# Side-chain changes in a minibinder against a Gfo/Idh/MocA-like oxidoreductase

The target was a Gfo/Idh/MocA-like oxidoreductase N-terminal domain-containing protein from Planctomycetota: MSKGKLKTAILGLNDRGRLLLEAAGRVDCFQIHAVADKDANLAESIAGECGCAAYDDYRQLVIQNDLDCLLVAEAMHSCEEYVRVAMKKGFNVLKLPPGARDFEEAAEFVRLGEEQDIQFAIANPSRFAQSFLALRRFLDEGRIEDVFLITAFCNTGGHEPPGWQGDPRLAGGGVLIHDCYRMIDQIVSNFGMPEQVYSLSTNKARDKQQRLYLTEDTSVVTMKFSGAAIGNLIASRRAGIGPAQESLRLYGQERTLVVNDKELILCDGLGRQIEHLRSDDSRQLCMSEMLKDFARSVLSPEQNRLCSSGRENLTDMAVIESAYLSARTGFPEEPGRILQMASLTAEEQASA

The starting design was an 82-residue minibinder: PDYSEKGLKRAIKNAPADAAIRQLHRALLIAQKKGDDPAILLKIYKLKKVLVSAFGIPDDKAKRAVLRKILEEIAKVQRRVN

Backbone model:
């Protein structure tokens, strides 16, 4: 039998869902079979453009189809039961971050995906950006050594979040888990899990409509790593009036490195630039490369390891969970102790 | 501060309720350092989540009643790690 295309559906057609659909359409391995959104007119319009089926009922999308892949752009509070049904039907799943509302929910989905022997990916397209690929290379080649300080900044540029992100029962959290997940992923994937996390957060920065949010709009997260390095992340929806921006800075004994989605700059101890790499990657290109990685892992799992698996992303969720616990209690937390519980099987968890 | 079951009972009774929550949480962190069993760590995690949610209970009497229930489970955890 010739290698067929992966029969694929998109669940959720918000701005990010439409970017995901467009990127998937550029990858030869995917056949877009259906799209779904709770707005029936939107689903029908986009399905017409793609030449595929439209659904306004997520259950019908999952039950009525036998898919290879489900690409999920919808928030977990709106679609968790349908993602479970999809996994139990053997669909491979890629979900835009966060993969869950908290650590325990993330671990349940990871376990279910492993039990069903399917690929479960969390979408981290920045792992495929030229500047962040170069960061990985520079670290591996020793171009910056003895890093003792890691600083990160995540400013959303004042964009108002969806209203459901103000309710922790629906959202799990605010700016840290929803807007700055990718920066946490970059820190963890390049430097490992911090041993200790201490954080402060606030939900009191002004919004334009004076609404009370129960989730944080601003978070300051301090991290201690095993190799004596320390760091922080400042995440805010309100700490600027300019465009959204993210940056990661590394301070080594002899060199400094700054990276964001547009560039990587390496400097010596005198502040002179040793190297300046500019990225002209589009967001669409990074998403397409991510989707190629996902498709290869589905088509040939013995030969291709998924770059950003749900299991690997449990470390990110453990760090985020630790930050939220720390902010509420005033004590440092240890993400490793949270992550350690993910080794339990479903039967062991039920009896704990 | 006294993190034994008796000390935690006194905190629930006598301290400001939010201070009692923090003392109970600290007792869980102490137990967490002693335990390496994933099942115990899962129980500690779930108790930490329930305990943190208690900050949001507006009625002081109801809040302290919840803390007394949580303390029963903390005491079981303490016995398992000691």
């Amino acid at each position: 039998m010739s290698k067929g295309k992966l029969k694929t559906a998109i669940l959720g057609l918000n701005d990010r869902g439409r970017l995901l659909l467009e990127a998937a359409g550029r990858v030869d391995c995917f056949q877009i079979h259906a799209v779904a959104d709770k707005d029936a007119n939107l689903a029908e319009s986009i399905a017409g453009e793609c030449g595929c089926a439209a659904y306004d009922d997520y259950r019908q999308l999952v039950i009525q189809n036998d898919l290879d892949c489900l690409l999920v752009a919808e928030a977990m509070h709106s679609c968790e039961e349908y993602v479970r049904v999809a996994m139990k039907k053997g669909f491979n799943v890629l979900k835009l971050p966060p993969g869950a509302r908290d650590f325990e929910e993330a671990a349940e989905f990871v376990r279910l995906g492993e039990e069903q022997d399917i690929q479960f990916a969390i979408a981290n397209p920045s792992r495929f950006a030229q500047s962040f690929l170069a960061l990985r290379r520079f670290l591996d080649e020793g171009r910056i050594e003895d890093v003792f300080l890691i600083t990160a900044f995540c400013n959303t540029g004042g964009h108002e979040p969806p209203g459901w992100q103000g309710d922790p029962r629906l959202a799990g959290g605010g700016v840290l888990i929803h807007d700055c997940y990718r920066m946490i992923d970059q820190i963890v994937s390049n430097f490992g899990m911090p041993e200790q996390v201490y954080s402060l957060s606030t939900n009191k920065a002004r919004d334009k409509q004076q609404r009370l949010y129960l989730t944080e709009d601003t978070s300051v997260v301090t991290m201690k790593f095993s190799g004596a390095a320390i760091g922080n992340l400042i995440a805010s929806r309100r700490a600027g009036i300019g465009p959204a921006q993210e940056s990661l800075r590394l301070y080594g004994q002899e060199r400094t490195l700054v990276v964001n989605d547009k560039e990587l700059i390496l400097c010596d101890g005198l502040g002179r630039q040793i190297e300046h790499l500019r990225s002209d990657d589009s967001r669409q290109l990074c998403m397409s490369e991510m989707l190629k990685d996902f498709a290869r892992s589905v088509l040939s799992p013995e030969q291709n390891r998924l770059c950003s698996s749900g299991r690997e992303n449990l470390t990110d969720m453990a760090v985020i969970e630790s930050a939220y616990l720390s902010a509420r209690t005033g004590f440092p937390e240890e993400p490793g102790r949270i992550l350690q519980m993910a080794s339990l099987t479903a039967e062991e968890q039920a009896s704990a | 501060p006294d993190y034994s079951e008796k000390g935690l009972k006194r905190a629930i009774k006598n301290a400001p309720a939010d201070a009692a929550i923090r003392q109970l949480h600290r007792a869980l962190l102490i137990a967490q350092k002693k335990g390496d069993d994933p099942a115990i760590l899962l129980k500690i995690y779930k108790l930490k989540k329930v305990l943190v949610s208690a900050f949001g209970i507006p009625d002081d009497k109801a809040k302290r009643a919840v803390l007394r229930k949580i303390l029963e489970e903390i005491a079981k955890v303490q016995r398992r790690v000691n």

The site lay mostly near the C-terminal end of the target sequence. Target Asp102, Glu104 and Glu321 formed an acidic patch, while Leu325, Phe331, Met341 and Leu344 offered nonpolar surface. Arg328 and Arg337 supplied positive charge, and the loop between them carried Glu333 and Glu334. The binder met this surface with helices 2 and 3 and their connecting loop.

All structures and outcomes were computed, not measured, with each effect inferred by comparing predicted interfaces. Every variant was made from the best design so far, the current lead, and judged against it.

## Round 1: K46R

Binder Lys46, on helix 3, formed a salt bridge with target Glu104. With arginine there, the design was predicted to bind more weakly, and the starting design remained the current lead.

Arg46 paired with target Glu348 instead, while binder Lys49 took up Glu104. Binder Gly35 lost its backbone hydrogen bond to target Arg337, and binder Leu41 lost contact with target Gln340. The charge was conserved, but the change of partner may have strained the rest of the interface.

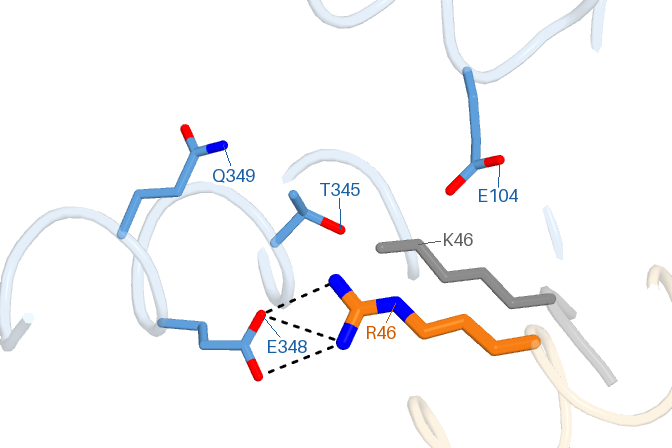
K46R with target Glu104, Thr345, Glu348 and Gln349, showing the old side chain in gray, the new one in orange and target residues in blue. Dashes in these pictures mark polar contacts in a single prediction; the text goes by what most predictions agree on, which may be fewer bonds.

## Round 2: D36L

Asp36, in the binder's connecting loop, made a salt bridge with target Arg337. Replacing it with leucine brought a large predicted loss, and the mutation was dropped.

Leu36 found no lasting partner, and the binder shifted. Its His25 left target Thr329 and Glu333, and its Arg26 left Phe331, although new contacts formed elsewhere. The charge pair had probably helped to position the whole binder, a job leucine could not do.

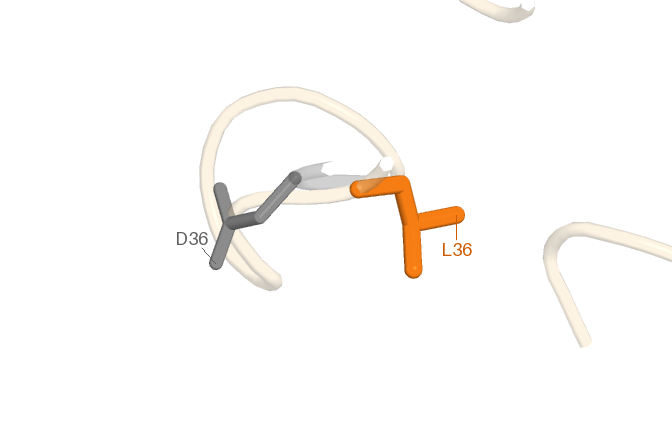
D36L, with the old binder laid onto the new pose and no target residue near enough to draw.

## Round 3: R26H and D36H

Histidine replaced both binder Arg26, which lay against target Phe331 from helix 2, and Asp36, the partner of target Arg337. Predicted affinity decreased sharply, so neither mutation was kept.

Neither histidine engaged the target consistently. The binder moved again, bringing its Ile21 and Arg22 against Phe331 as Leu29 came away. The two effects could not be separated, but as in round 2, losing the loop's negative charge was a plausible cause.

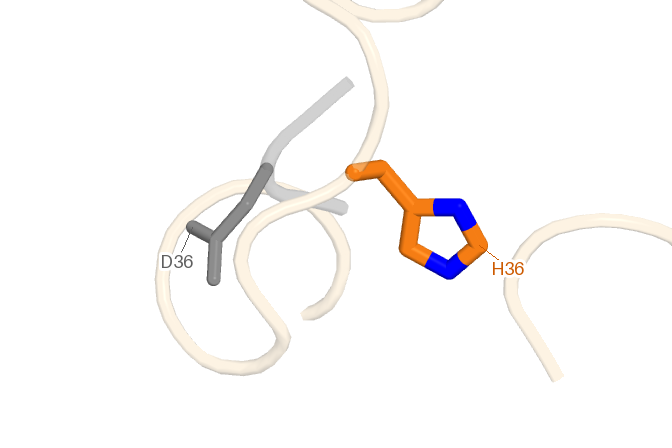
D36H, with the old binder superimposed on the new pose and no target residue within drawing range.

## Round 4: P38E and L41I

Early in binder helix 3, Pro38 touched target Leu344, and Leu41 rested against target Arg337 and Gln340. Changing them to glutamate and isoleucine was computed to be unfavorable, and the current lead stood.

Glu38 formed a salt bridge with Arg337, while Ile41 kept Arg337 but lost Gln340. The pose changed, taking binder His25 and Arg26 away from their partners. The new acid may have drawn the binder out of register, or the β-branched isoleucine may have fitted less well.

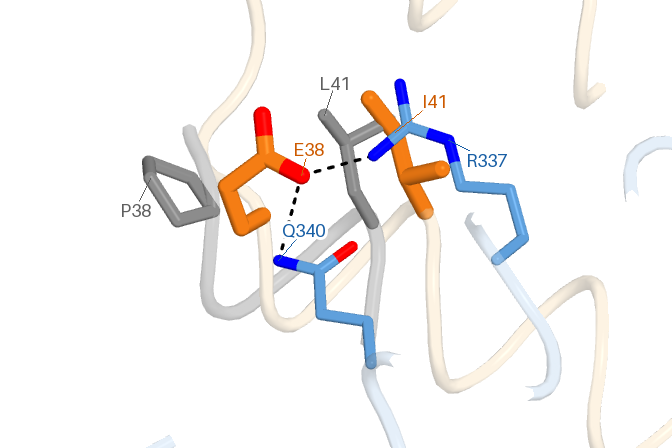
P38E and L41I with target Arg337 and Gln340, the old binder overlaid on the new pose.

## Round 5: L42K

Leu42, on binder helix 3, contacted target Met341, Leu344, Gln349 and Ala352. The lysine variant was predicted to bind more tightly and became the current lead.

Lys42 retained Met341 and Leu344 but gave up the others, and binder Tyr45 gained contact with target Phe103. Lysine's methylene groups can stand in for part of a leucine, and its charge may have suited the nearby acidic patch, though it formed no salt bridge there.

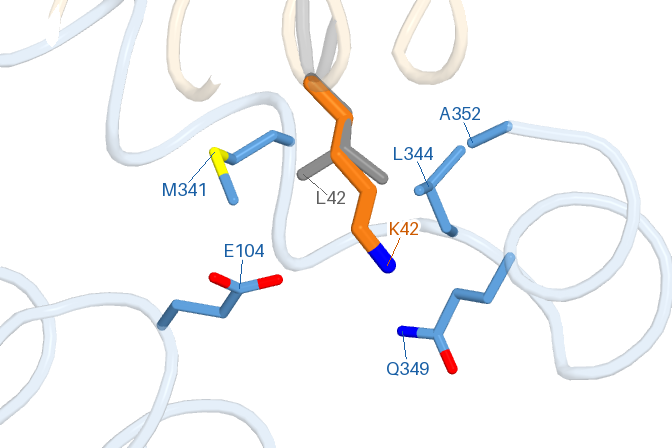
L42K with target Glu104, Met341, Leu344, Gln349 and Ala352.

## Round 6: R26K and G56D

Binder Arg26 leaned on target Phe331, whereas Gly56, far along helix 3, had no regular partner. Lysine and aspartate at these positions gave a predicted gain, and both were carried forward.

Lys26 preserved the Phe331 contact, and Asp56 added a salt bridge with target Arg328. That new pair at the edge of the interface seemed the likelier explanation, but neither mutation was tested alone.

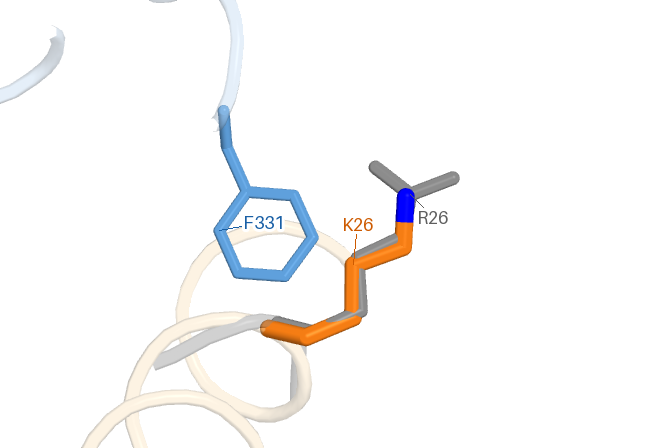
R26K beside target Phe331.

## Round 7: K33E

In the current lead, Lys33 on helix 2 made a salt bridge with target Glu334 and a backbone hydrogen bond to target Arg337. Reversing its charge was predicted to be tolerated, with little change either way, and the lysine stayed.

Glu33 only grazed Arg337, and binder Gln32 lost its backbone hydrogen bond to that residue. The Glu334 pairing apparently contributed little, as is common for salt bridges open to solvent.

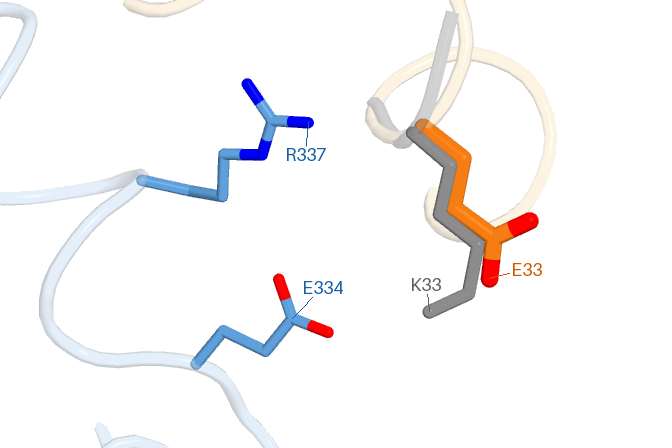
K33E with target Glu334 and Arg337.

## Round 8: V52D

Binder Val52, on helix 3, sat against target Arg328. Aspartate in its place was predicted to be damaging and was not retained.

Asp52 did make a salt bridge and a backbone hydrogen bond with Arg328. It also touched target Leu325, which binder Lys48 no longer reached. Stripping water from a carboxylate beside a leucine probably cost more than the new bonds returned.

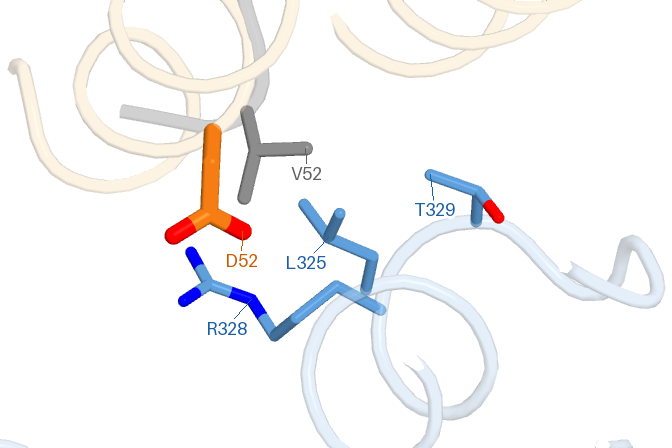
V52D with target Leu325, Arg328 and Thr329.

## Round 9: K46G and K49N

Both binder lysines faced the acidic patch, Lys46 pairing with target Glu104 and Lys49 with Asp102 and Glu321. With glycine and asparagine substituted, the design was predicted to bind far more weakly and was set aside.

The variant could not be placed reliably on the target, so its contacts could not be read. Removing the charges that complemented the patch was the likely reason, although glycine may also have destabilized helix 3.

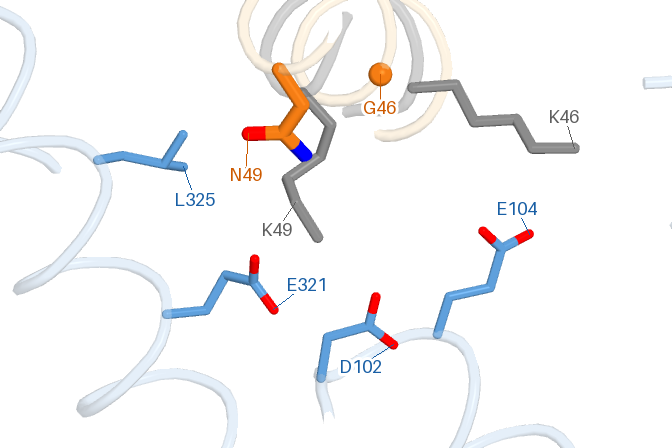
K46G and K49N with target Asp102, Glu104, Glu321 and Leu325, the variant laid onto the earlier design's pose.

## Round 10: R22S and Q32D

On binder helix 2, Arg22 brushed target Thr329 and Phe331, while Gln32 lay against target Arg337 and made a backbone hydrogen bond to it. The move to serine and aspartate was computed to be strongly unfavorable, leaving the current lead unchanged.

Ser22 kept the same faint contacts, and Asp32 kept those of glutamine while adding a salt bridge with Arg337. The contacts did not explain this result.

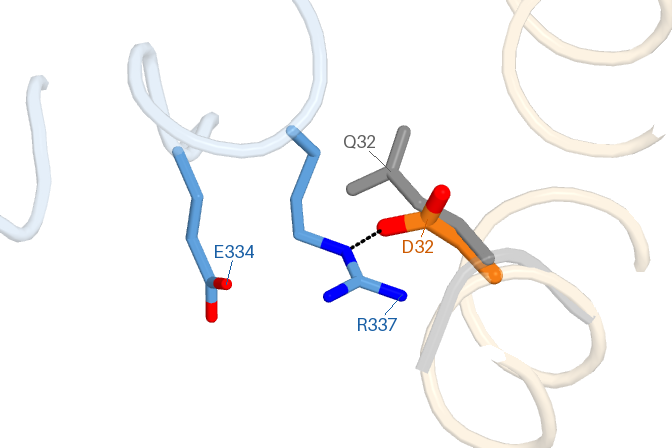
Q32D with target Glu334 and Arg337.

## Round 11: G35T and K46R

Gly35, in the binder's loop, made a backbone hydrogen bond to target Arg337, and binder Lys46 still paired with target Glu104. Predicted affinity increased with threonine and arginine at these positions, and this variant became the current lead.

Both interactions survived, so Arg46 now bridged to Glu104, whereas in round 1 it had turned to Glu348. Threonine may have stiffened the loop, or the mutations acquired since then, such as nearby L42K, may have changed how arginine fitted. Neither mutation could be credited separately.

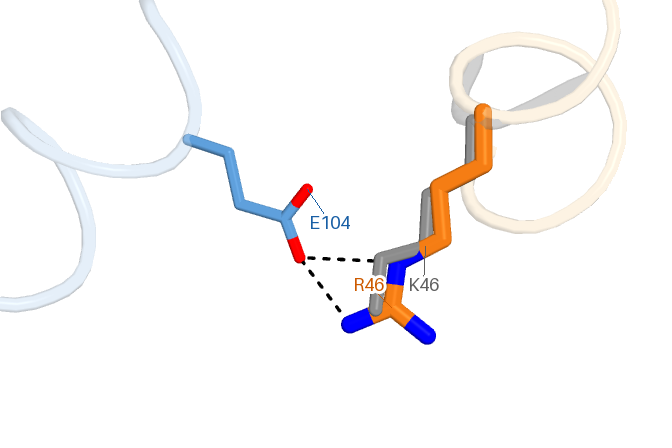
K46R beside target Glu104.

## Round 12: K33G

By this point binder Lys33 made only glancing contact with target Glu334. Glycine left predicted affinity essentially unchanged, and the mutation was not adopted.

Gly33 had no persistent contact with the target. Together with round 7, this suggested that the side chain at position 33 mattered little to the interface.

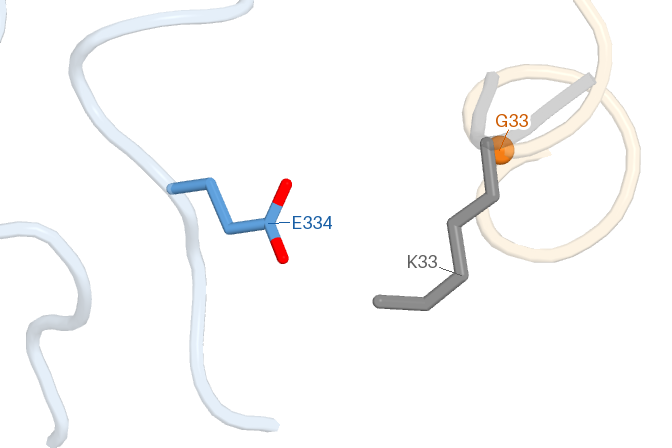
K33G near target Glu334.

## Round 13: Q32A and A62E

Binder Gln32 engaged target Arg337 through packing and a backbone hydrogen bond, while Ala62, on helix 4, lay outside the interface. Substituting alanine and glutamate produced a predicted loss, and both were discarded.

Ala32 kept the hydrogen bond but lost the packing, and Glu62 gained no partner. The shorter side chain at position 32 plausibly left Arg337 less well covered, though an effect of Glu62 on the binder itself could not be excluded.

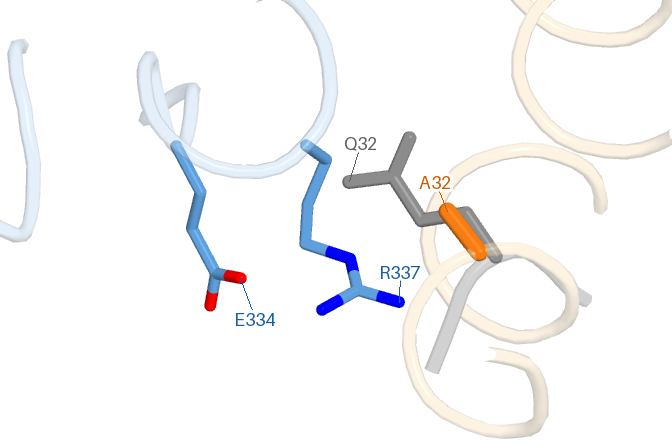
Q32A with target Glu334 and Arg337.

## Round 14: Q32V and L41K

Binder Gln32 and Leu41 both rested on target Arg337, with Leu41 also reaching Gln340. The combination of valine and lysine was predicted to be severely damaging, and the current lead held.

Val32 scarcely reached Arg337, and Lys41 had no stable contact. Binder Thr35 and His25 lost their hydrogen bonds to target Arg337 and Glu333, and binder Arg22 left Phe331. A new salt bridge between binder Lys42 and target Glu348 did not compensate. A positive charge beside Arg337, together with poorer packing around it, probably loosened this region.

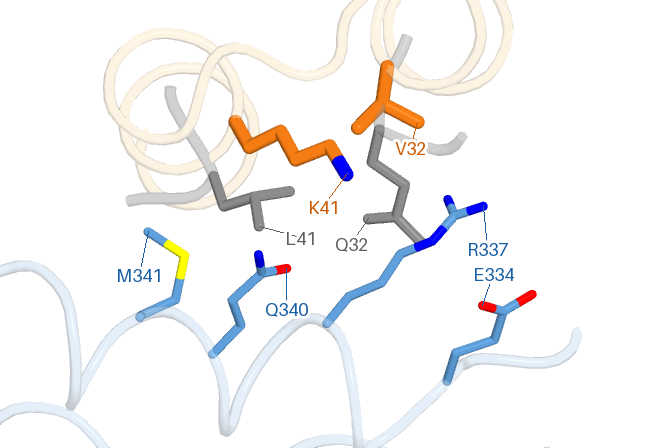
Q32V and L41K with target Glu334, Arg337, Gln340 and Met341.

## Round 15: L41H

Here binder Leu41, in contact with target Arg337 and Gln340, was changed on its own. The histidine variant was predicted to bind more weakly, so leucine was kept.

His41 stayed against Arg337 and hydrogen-bonded to Gln340. However, binder Gln32 lost its backbone hydrogen bond to Arg337, and binder Arg22 and Val52 parted from target Phe331 and Leu325, respectively. The flat, polar ring apparently seated the binder less well than leucine had.

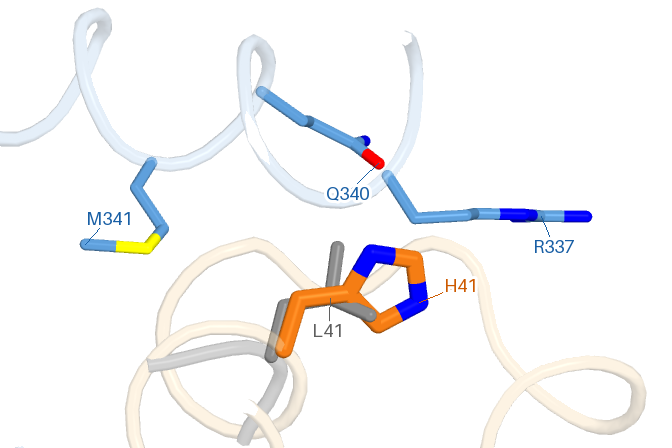
L41H with target Arg337, Gln340 and Met341.

## The best design and what the target wants

The best design came from round 11 and carried R26K, G35T, L42K, K46R and G56D. It was predicted to bind far more tightly than the starting design, and its interface was modelled with confidence.

Its sequence was: PDYSEKGLKRAIKNAPADAAIRQLHKALLIAQKKTDDPAILKKIYRLKKVLVSAFDIPDDKAKRAVLRKILEEIAKVQRRVN

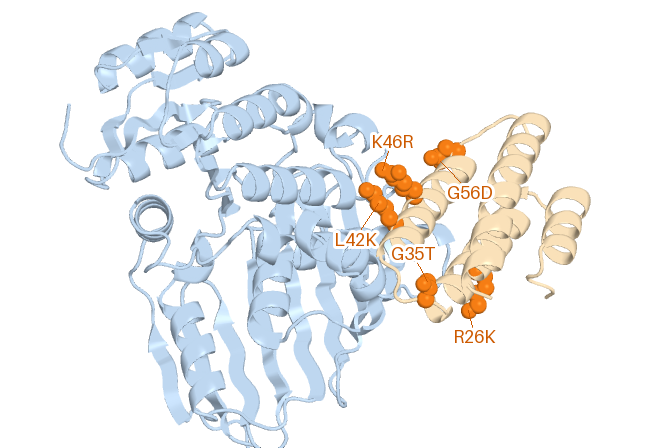
The whole final complex, with the target in pale blue, the binder in pale orange and side chains that differ from the start as orange spheres.

The predictions favored a binder that fitted closely around target Arg337, with aspartate at binder position 36, leucine at 41 and glutamine at 32, and a backbone hydrogen bond from position 35. Every variant that replaced one of those three side chains fared worse, although Gln32 was never changed alone.

Along helix 3, they favored positive side chains at 46 and 49 facing the target's acidic patch, lysine over leucine at 42, and valine over aspartate at 52. Target Arg328 appeared better served by an acid at binder position 56. Binder Tyr45 lay between the acidic patch and target Met341, while binder Arg22, His25, Lys26 and Leu29 covered target Phe331, but their individual contributions were not isolated. Position 33 accepted both a charge reversal and the loss of its side chain.

The predictions argued against removing the loop's acid, stripping the positive charges from 46 and 49 together, or putting polar side chains at 41 and 52. An added salt bridge or hydrogen bond was not enough in itself, since several variants gained one and still lost predicted affinity.